The target was ParE, a plasmid stabilization system protein from Spirosoma, and the sequence used may cover just one domain of it. The site was a largely helical surface where hydrophobic side chains lay among charged ones.

Target sequence: MDYTIAWSDEAKENYRLIALYLLDAFGFSVADKFTDTINSKLRILETMPFIGRRLDNLTAVRKLPLQPYNIIYYAVIERQVIVLNILDSRKIVVS

The binder was a 113-residue nanobody, numbered here sequentially along the chain rather than by an antibody scheme.

Starting sequence: DVQLVESGGGLVQPGGSLRLSCAASESPVSKLIIAWYRQGPGEQRELVAVILKSGLPLYADSVKGRFTISRDNAKNMVYLLMSNLRPEDTAVYYCNRGGREPWGQGTQVTVSS

In silico complex, binder last:
């Protein structure tokens, strides 16, 4: 492994919020699968950190899709992949 | 079969701290998603904190910033460090594998002045 993974506080919090949503809405199996998927993507970044597409307005930041609705935002600094955020655009408004 | 045993509960004053322990057997804790739940008097059991296989901790909003879940792979233990305790934290606390039966006996935490 050539790179190490570090997490911003915001990324940890949003990962937490997504996982809690999945747990509450769909159960532990779905939440557990989500963590497996995250780990799989991060393992790819440990060896191929530059596969994510650069953001147009913040070229130091890259994004990597995490289907179906999440995106990992990260930067590569020296030998670290810094996970800056994980965002889920599917916030459901319950009326 | 994986077995989880809770311990470390007790009586504590408001503002105090307490560390709960969850001892796992038959499987490494690093391969499990372990959750702490609590059930107060007359209430339904509620999720308090989770540690995912990745080690990422998850917290209910009511305890975020006061409770810390952690994992010691060498001792095969999961801990819940509870700080700045409030009377509303009074409950029986359970550690569990994602809400699966059977539930343990739990450990009582009582926060009283």
């Amino acid at each position: 492994m050539d790179y190490t993974i570090a997490w911003s506080d915001e990324a940890k919090e949003n990962y937490r919020l997504i996982a809690l949503y999945l747990l509450d809405a769909f159960g532990f199996s779905v939440a557990d699968k989500f963590t497996d998927t995250i780990n799989s993507k991060l393992r790819i970044l440990e060896t191929m950190p530059f596969i994510g597409r650069r953001l147009d307005n913040l070229t130091a930041v890259r994004k990597l899709p995490l289907q179906p609705y999440n995106i990992i935002y990260y930067a590569v600094i020296e030998r670290q992949v810094i996970v800056l955020n994980i965002l889920d655009s599917r916030k459901i408004v319950v009326s | 079969d994986v077995q989880l045993v809770e311990s470390g509960g007790g009586l504590v004053q408001p503002g105090g701290s307490l560390r709960l322990s969850c001892a796992a057997s038959e499987s490494p804790v690093s391969k499990l998603i372990i959750a702490w739940y609590r059930q107060g008097p007359g209430e339904q059991r509620e999720l308090v904190a989770v540690i995912l296989k990745s080690g990422l901790p998850l917290y209910a909003d009511s305890v975020k910033g006061r409770f810390t879940i952690s994992r010691d792979n060498a001792k095969n233990m999961v801990y819940l460090l509870m700080s700045n305790l409030r009377p509303e934290d009074t409950a029986v606390y359970y550690c569990n594998r994602g809400g699966r039966e059977p539930w343990g006996q739990g450990t009582q935490v009582t926060v009283s002045s």

At the start, the binder's I33 and A35, in CDR1, rested against target F28. In CDR2, K53 formed a salt bridge with target D32, L56 lay against target Y15, and L58 covered target R16, A19 and L20. The binder's framework residue K64 paired with target E13, though it also sat near the like-charged R16.

All structures here were computed, and every verdict on binding came from a prediction rather than a measurement. Each variant was built from the incumbent, the best design up to that point, and compared with it.

## Variant 1: I33→Y

The binder's I33, which touched target F28, became a tyrosine. The result was a better predicted binder and took over as the incumbent.

Y33 kept the F28 contact and also reached target D32, while binder V50 gained a contact with target L23. An aromatic ring with a polar tip probably suited this boundary between a hydrophobic residue and an acidic one.

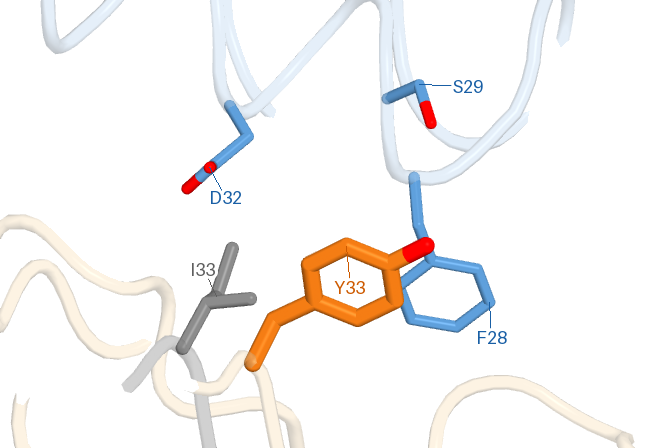
I33→Y near target F28, S29 and D32, with the old side chain in gray, the new one in orange and target residues in blue. These views use one predicted model apiece and draw its polar contacts as dashes; only those that persist from model to model count as bonds in the text.

## Variant 2: S54→I/P57→H

Two CDR2 residues changed together: S54, which hydrogen-bonded to target T35, and P57, which made a backbone hydrogen bond to target R16. The modelled interface deteriorated sharply, and the incumbent stayed.

The nanobody could no longer be placed reliably, so its new contacts were unknown. Isoleucine lacks serine's hydroxyl, and histidine lacks proline's restraint on the backbone. Either loss could have been responsible.

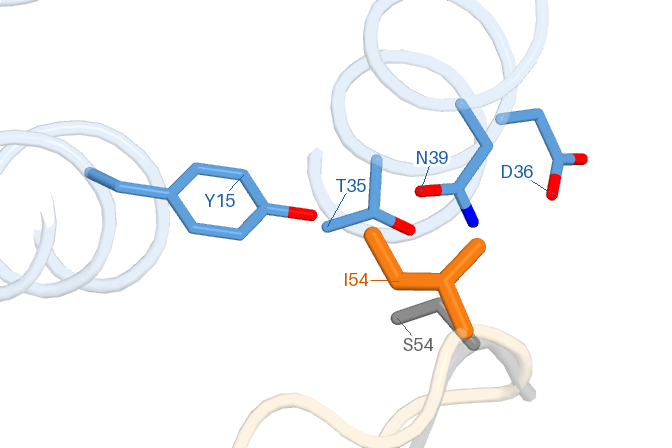
S54→I beside target Y15, T35, D36 and N39, with the variant laid onto the earlier design's pose.

## Variant 3: P57→F

This time binder P57, with its backbone bond to target R16, was replaced alone. Phenylalanine gave a much poorer predicted binder and was dropped.

No trustworthy binding geometry emerged. A backbone bond might seem indifferent to the side chain, but proline's ring limits how the chain can turn, and it may have held CDR2 in a shape that fitted the target.

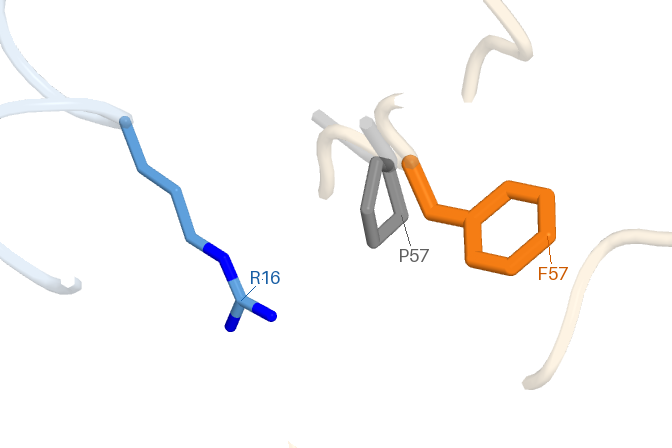
P57→F shown with target R16.

## Variant 4: V50→S

V50 in the binder's CDR2 sat against target L23 and F28. With serine there, the modelled interface deteriorated, and valine was retained.

The variant's position on the target was uncertain. A small polar side chain was probably a poor partner for these hydrophobic residues, covering less of them and bringing a hydroxyl that their side chains could not satisfy.

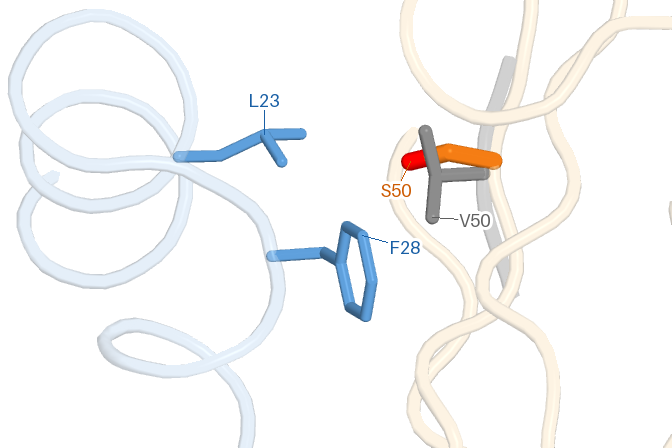
V50→S next to target L23 and F28.

## Variant 5: L58→Q/G98→P

The binder's L58 lay across target R16, A19, L20 and L23, while G98 in CDR3 only grazed target F28. Changing them to glutamine and proline made a far poorer predicted binder, and neither mutation was kept.

The prediction did not settle on a convincing complex. Glutamine may have been too polar for the mostly greasy patch under L58, and proline may have distorted CDR3, but the two effects could not be separated.

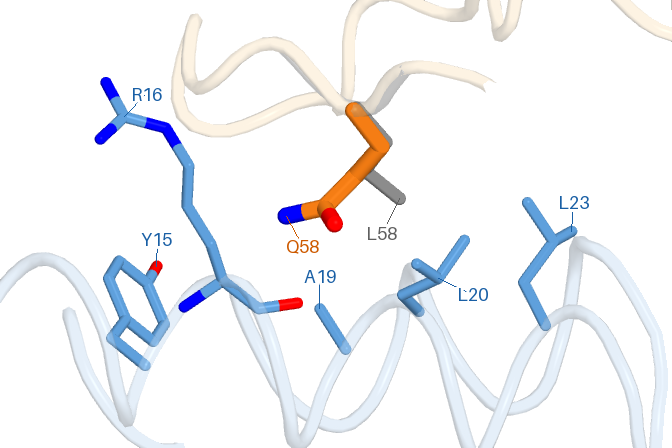
L58→Q among target Y15, R16, A19, L20 and L23, with the variant superimposed on the earlier design's pose.

## Variant 6: Y33→A/L52→R

Alanine replaced binder Y33, which touched target F28 and D32, and arginine replaced L52, a CDR2 residue resting on target A31. The modelled interface deteriorated badly, leaving the incumbent in place.

There was no dependable placement to inspect. Alanine would have offered F28 little surface, and arginine would have put a charge against the nonpolar A31. One or both may have mattered.

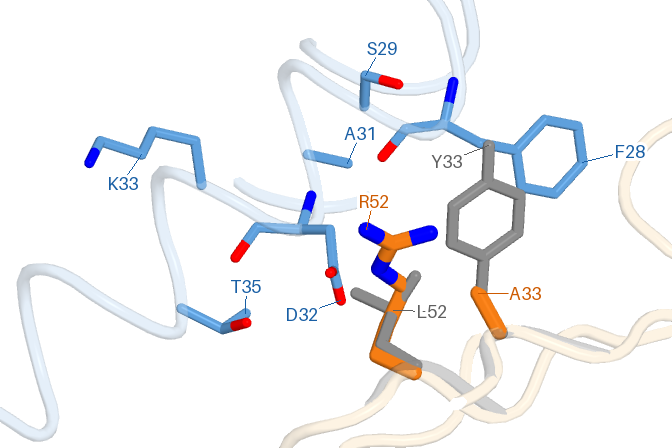
Y33→A/L52→R near target F28, A31, D32 and T35, overlaid on the earlier design's pose.

## Variant 7: Y33→S/K53→R

Binder Y33, still against target F28 and D32, became serine. Binder K53, which engaged D32 through packing, a backbone hydrogen bond and a salt bridge, became arginine. The modelled interface improved, and both mutations passed into the new incumbent.

S33 still touched F28 and now hydrogen-bonded to D32. R53 kept the packing and backbone bond with D32 but made its salt bridge with target D36. The pair thus engaged both acidic residues, a plausible source of the gain, although neither mutation could be credited alone.

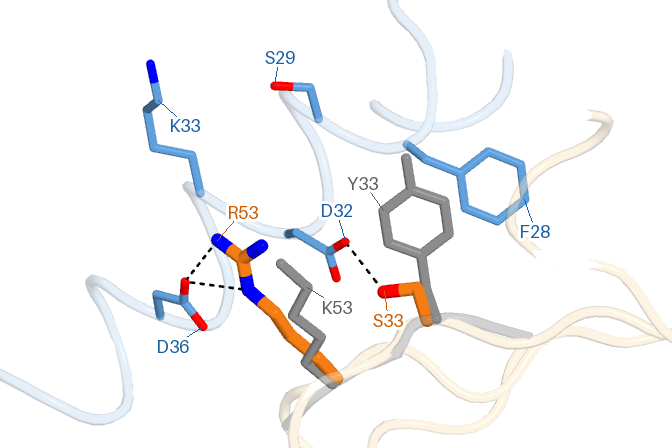
Y33→S/K53→R with target F28, D32 and D36.

## Variant 8: V50→L/P57→T

The binder's V50, in contact with target L23 and F28, grew to leucine, while P57, by now only brushing target R16, became threonine. This was a much poorer predicted binder and was set aside.

Its docking was too uncertain to interpret. Losing proline had already proved costly in variant 3 and might have been enough here, so the result said little about whether leucine could fit at position 50.

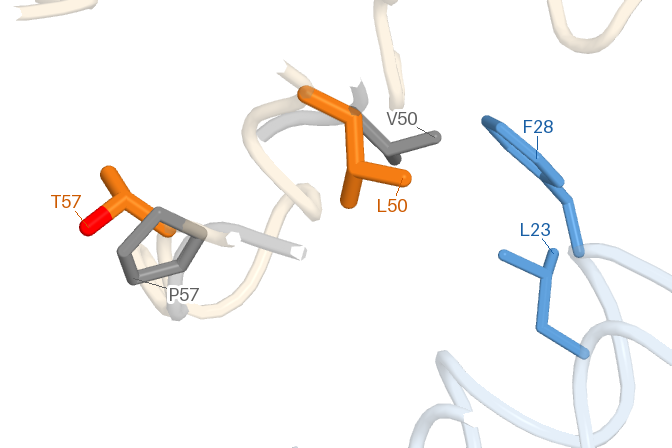
V50→L/P57→T, with target L23 and F28 drawn.

## Variant 9: Y59→F

Y59 in CDR2 made only glancing contact with target L20. Removing its hydroxyl left the modelled interface about as good as before, and the incumbent kept its tyrosine.

F59 had no consistent contact with the target, and binder V50 lost touch with target L23. Neither the hydroxyl nor that particular V50 contact appeared to contribute much.

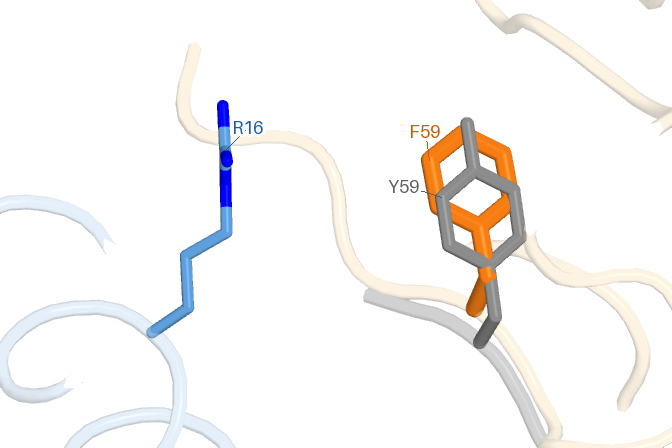
Y59→F shown with target R16.

## Variant 10: R53→N

Binder R53 lay against target D32, made a backbone hydrogen bond to it and formed a salt bridge with target D36. Asparagine in its place produced a far poorer predicted binder, so arginine stayed.

N53 preserved the packing and the backbone bond with D32, but the salt bridge was gone. This unusually clean comparison suggested that the acidic face of the helix called for a long, positively charged side chain.

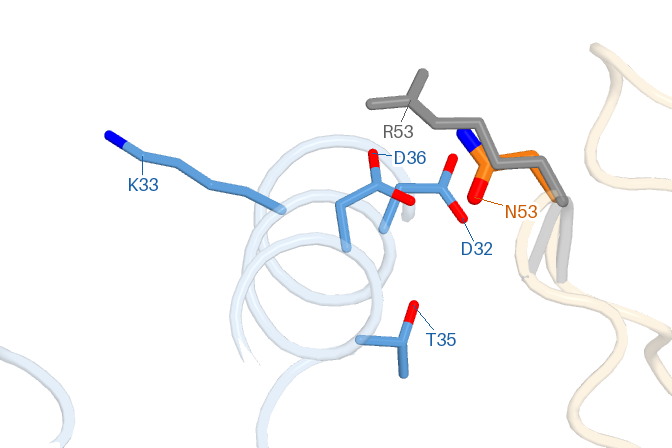
R53→N beside target D32, K33, T35 and D36.

## Variant 11: G98→Y

Tyrosine replaced the binder's G98, which scarcely reached target F28. The modelled interface deteriorated, and the mutation was discarded.

Y98 did settle against F28, so the contacts did not explain the result. Perhaps CDR3 needed a backbone shape that glycine adopts more easily.

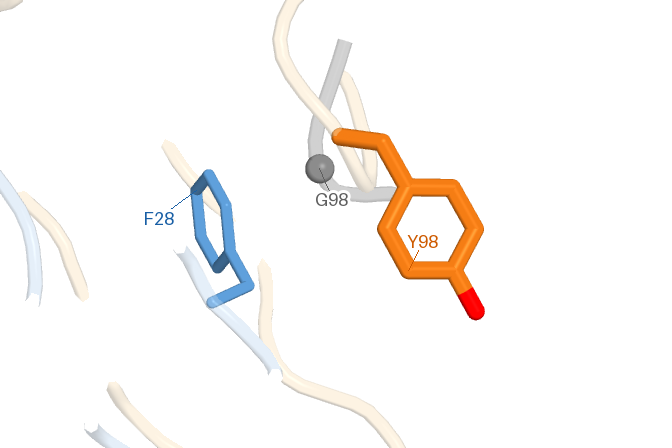
G98→Y next to target F28.

## Variant 12: L58→A

Binder L58, spanning target R16, A19 and L20, was trimmed to alanine. A much poorer predicted binder resulted, and leucine remained.

The model found no reliable way to seat the nanobody. Because alanine is also nonpolar, the likely problem was size: leucine could reach into the patch on this helix where a methyl group could not.

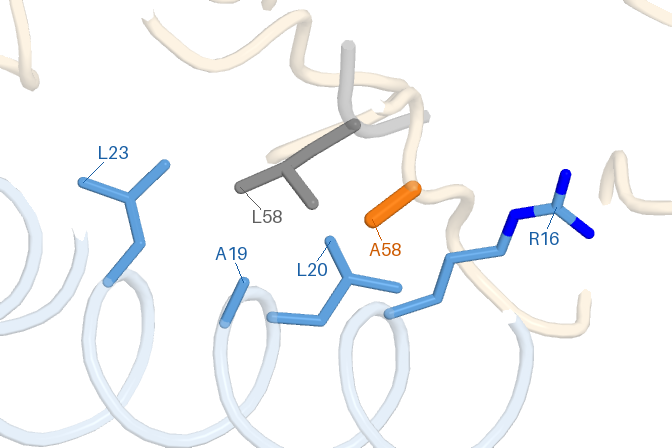
L58→A with target R16, A19, L20 and L23.

## Variant 13: S54→L/G98→S

The binder's S54, which both touched and hydrogen-bonded to target T35, became leucine, and G98, at the fringe of target F28, became serine. The modelled interface deteriorated severely, and the incumbent was unchanged.

No contacts could be assigned with confidence. As in variant 2, a bulky hydrophobic residue had displaced the hydroxyl at position 54, but again a second mutation could have shared the blame.

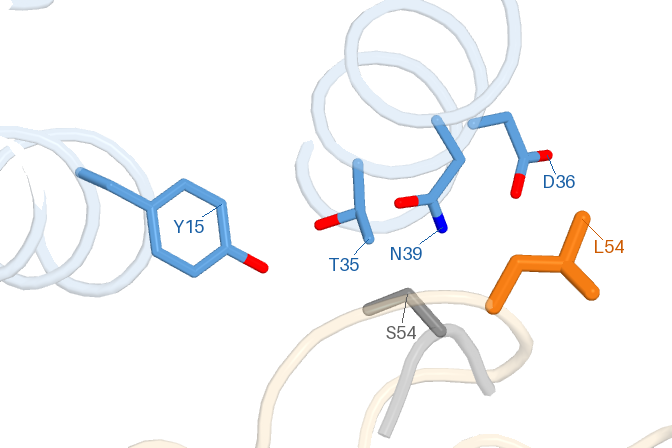
S54→L near target Y15, T35, D36 and N39.

## Variant 14: L52→G/R53→K

Binder L52, on target A31, lost its side chain, and binder R53, which contacted target D32 and paired with D36, reverted to lysine. The combination was a far poorer predicted binder and went no further.

Its orientation on the target was unresolved. Lysine had worked in earlier incumbents, which made glycine the likelier culprit, through lost packing or a looser loop. However, lysine was never tested alone alongside binder S33.

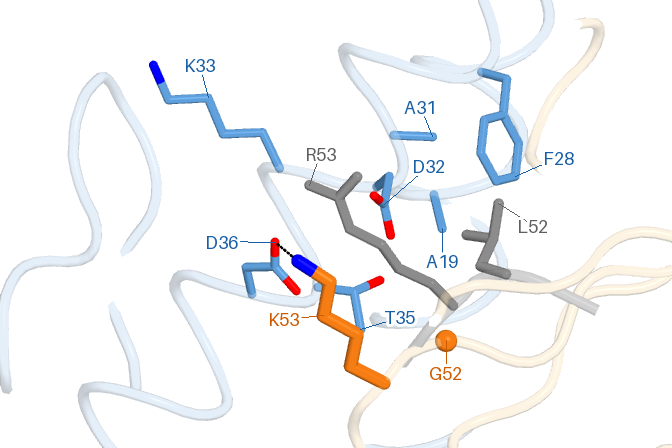
L52→G/R53→K with target F28, A31, D32, T35 and D36.

## Variant 15: S33→K

Binder S33 touched target F28 and hydrogen-bonded to target D32. When it became lysine, the modelled interface deteriorated greatly, so serine was kept.

A salt bridge to D32 might have seemed possible, but no credible complex formed in the model. Isoleucine, tyrosine and serine had all been accommodated here, so bulk alone was an unlikely cause. A charge held close to the F28 ring may have been the difficulty.

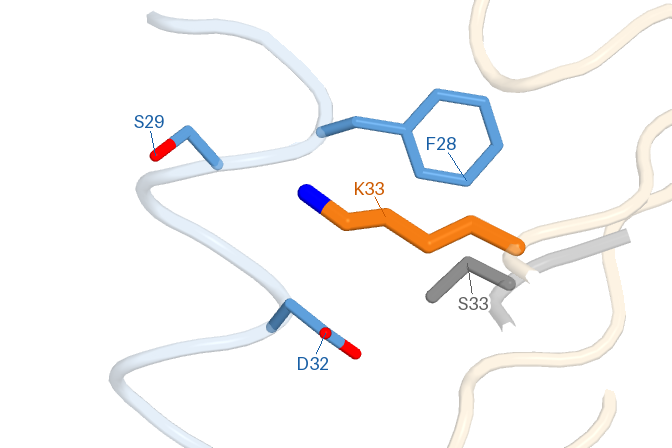
S33→K beside target F28, S29 and D32.

## Variant 16: G98→I

The binder's G98, with its marginal contact to target F28, was changed to isoleucine. This made a much poorer predicted binder, and glycine stayed.

The nanobody's placement became doubtful. Since the larger tyrosine had done less harm, shape probably mattered more than volume. Isoleucine branches close to the backbone and could have restricted a loop that relied on glycine's freedom.

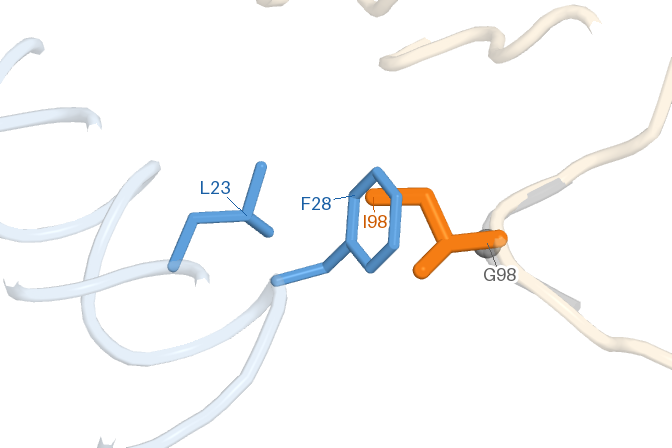
G98→I near target L23 and F28, with the variant laid onto the earlier design's pose.

## Variant 17: L52→W

Tryptophan replaced the binder's L52, which rested on target A31. The variant was a far better predicted binder and became the incumbent.

W52 spread across target L23, F28, A31, D32 and T35 and hydrogen-bonded to target Y15. Its neighbours adjusted too: binder S54 reached target N39, binder L56 met target I38, and binder P57 gained a backbone hydrogen bond to Y15. Binder V50 lost its contact with L23, and R53 gave up its packing and backbone bond with D32.

Leucine had apparently left room unused. The broad indole ring could fill it while offering an NH group for hydrogen bonding, and those gains seemed to outweigh the losses.

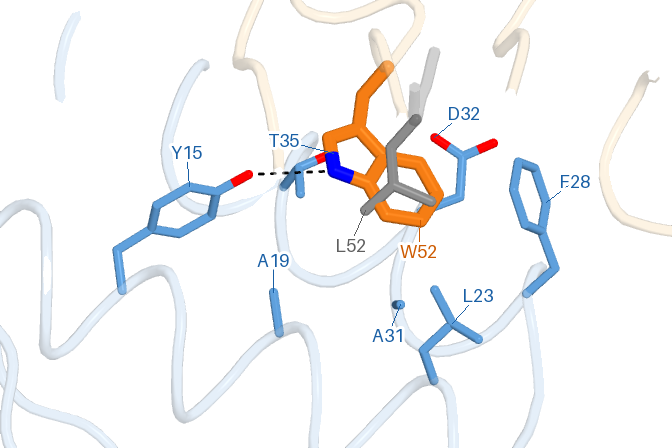
L52→W among target Y15, A19, L23, F28, A31, D32 and T35.

## What the target asked of a binder

The best design overall was variant 17, a far better predicted binder than the start, with a confidently modelled interface. It carried I33→S/L52→W/K53→R.

Final sequence: DVQLVESGGGLVQPGGSLRLSCAASESPVSKLSIAWYRQGPGEQRELVAVIWRSGLPLYADSVKGRFTISRDNAKNMVYLLMSNLRPEDTAVYYCNRGGREPWGQGTQVTVSS

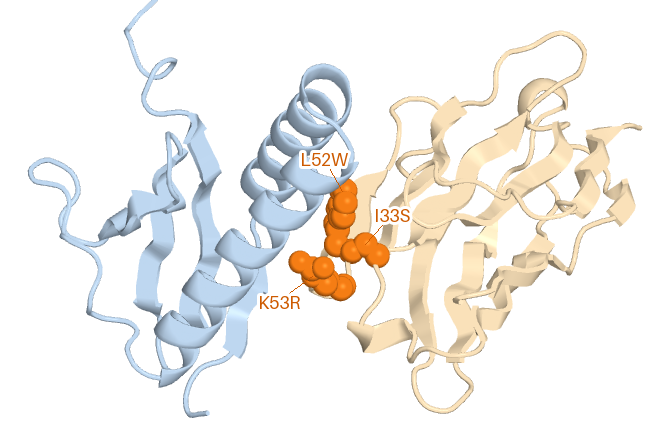
The whole final complex, with the target in pale blue, the binder in pale orange and side chains that differ from the start as orange spheres.

The predictions favored an interface carried mainly by CDR2. Its hydrophobic core was a large aromatic residue at binder position 52, between target Y15 and F28, and a full-sized leucine at 58 against target R16, A19 and L20. Nonpolar V50 supported it at target F28. Binder L56 covered target W7, Y15, T35 and I38, and framework residues D61 and K64 paired with target R16 and E13 respectively, though these binder positions were never varied.

Along the target's acidic edge, the predictions favored a positive charge at binder position 53, where arginine finally formed salt bridges with both D32 and D36. Uncharged residues suited position 33, with serine hydrogen-bonding to target D32. Serine also seemed suited to 54, beside target T35, although that evidence came only from paired mutations.

The changes to avoid in the binder, by these predictions, were shrinking L58, making V50 polar, neutralizing R53 and putting lysine at 33. P57 and G98 were also best left alone: every variant that replaced either was a poorer predicted binder, probably because they shaped their loops.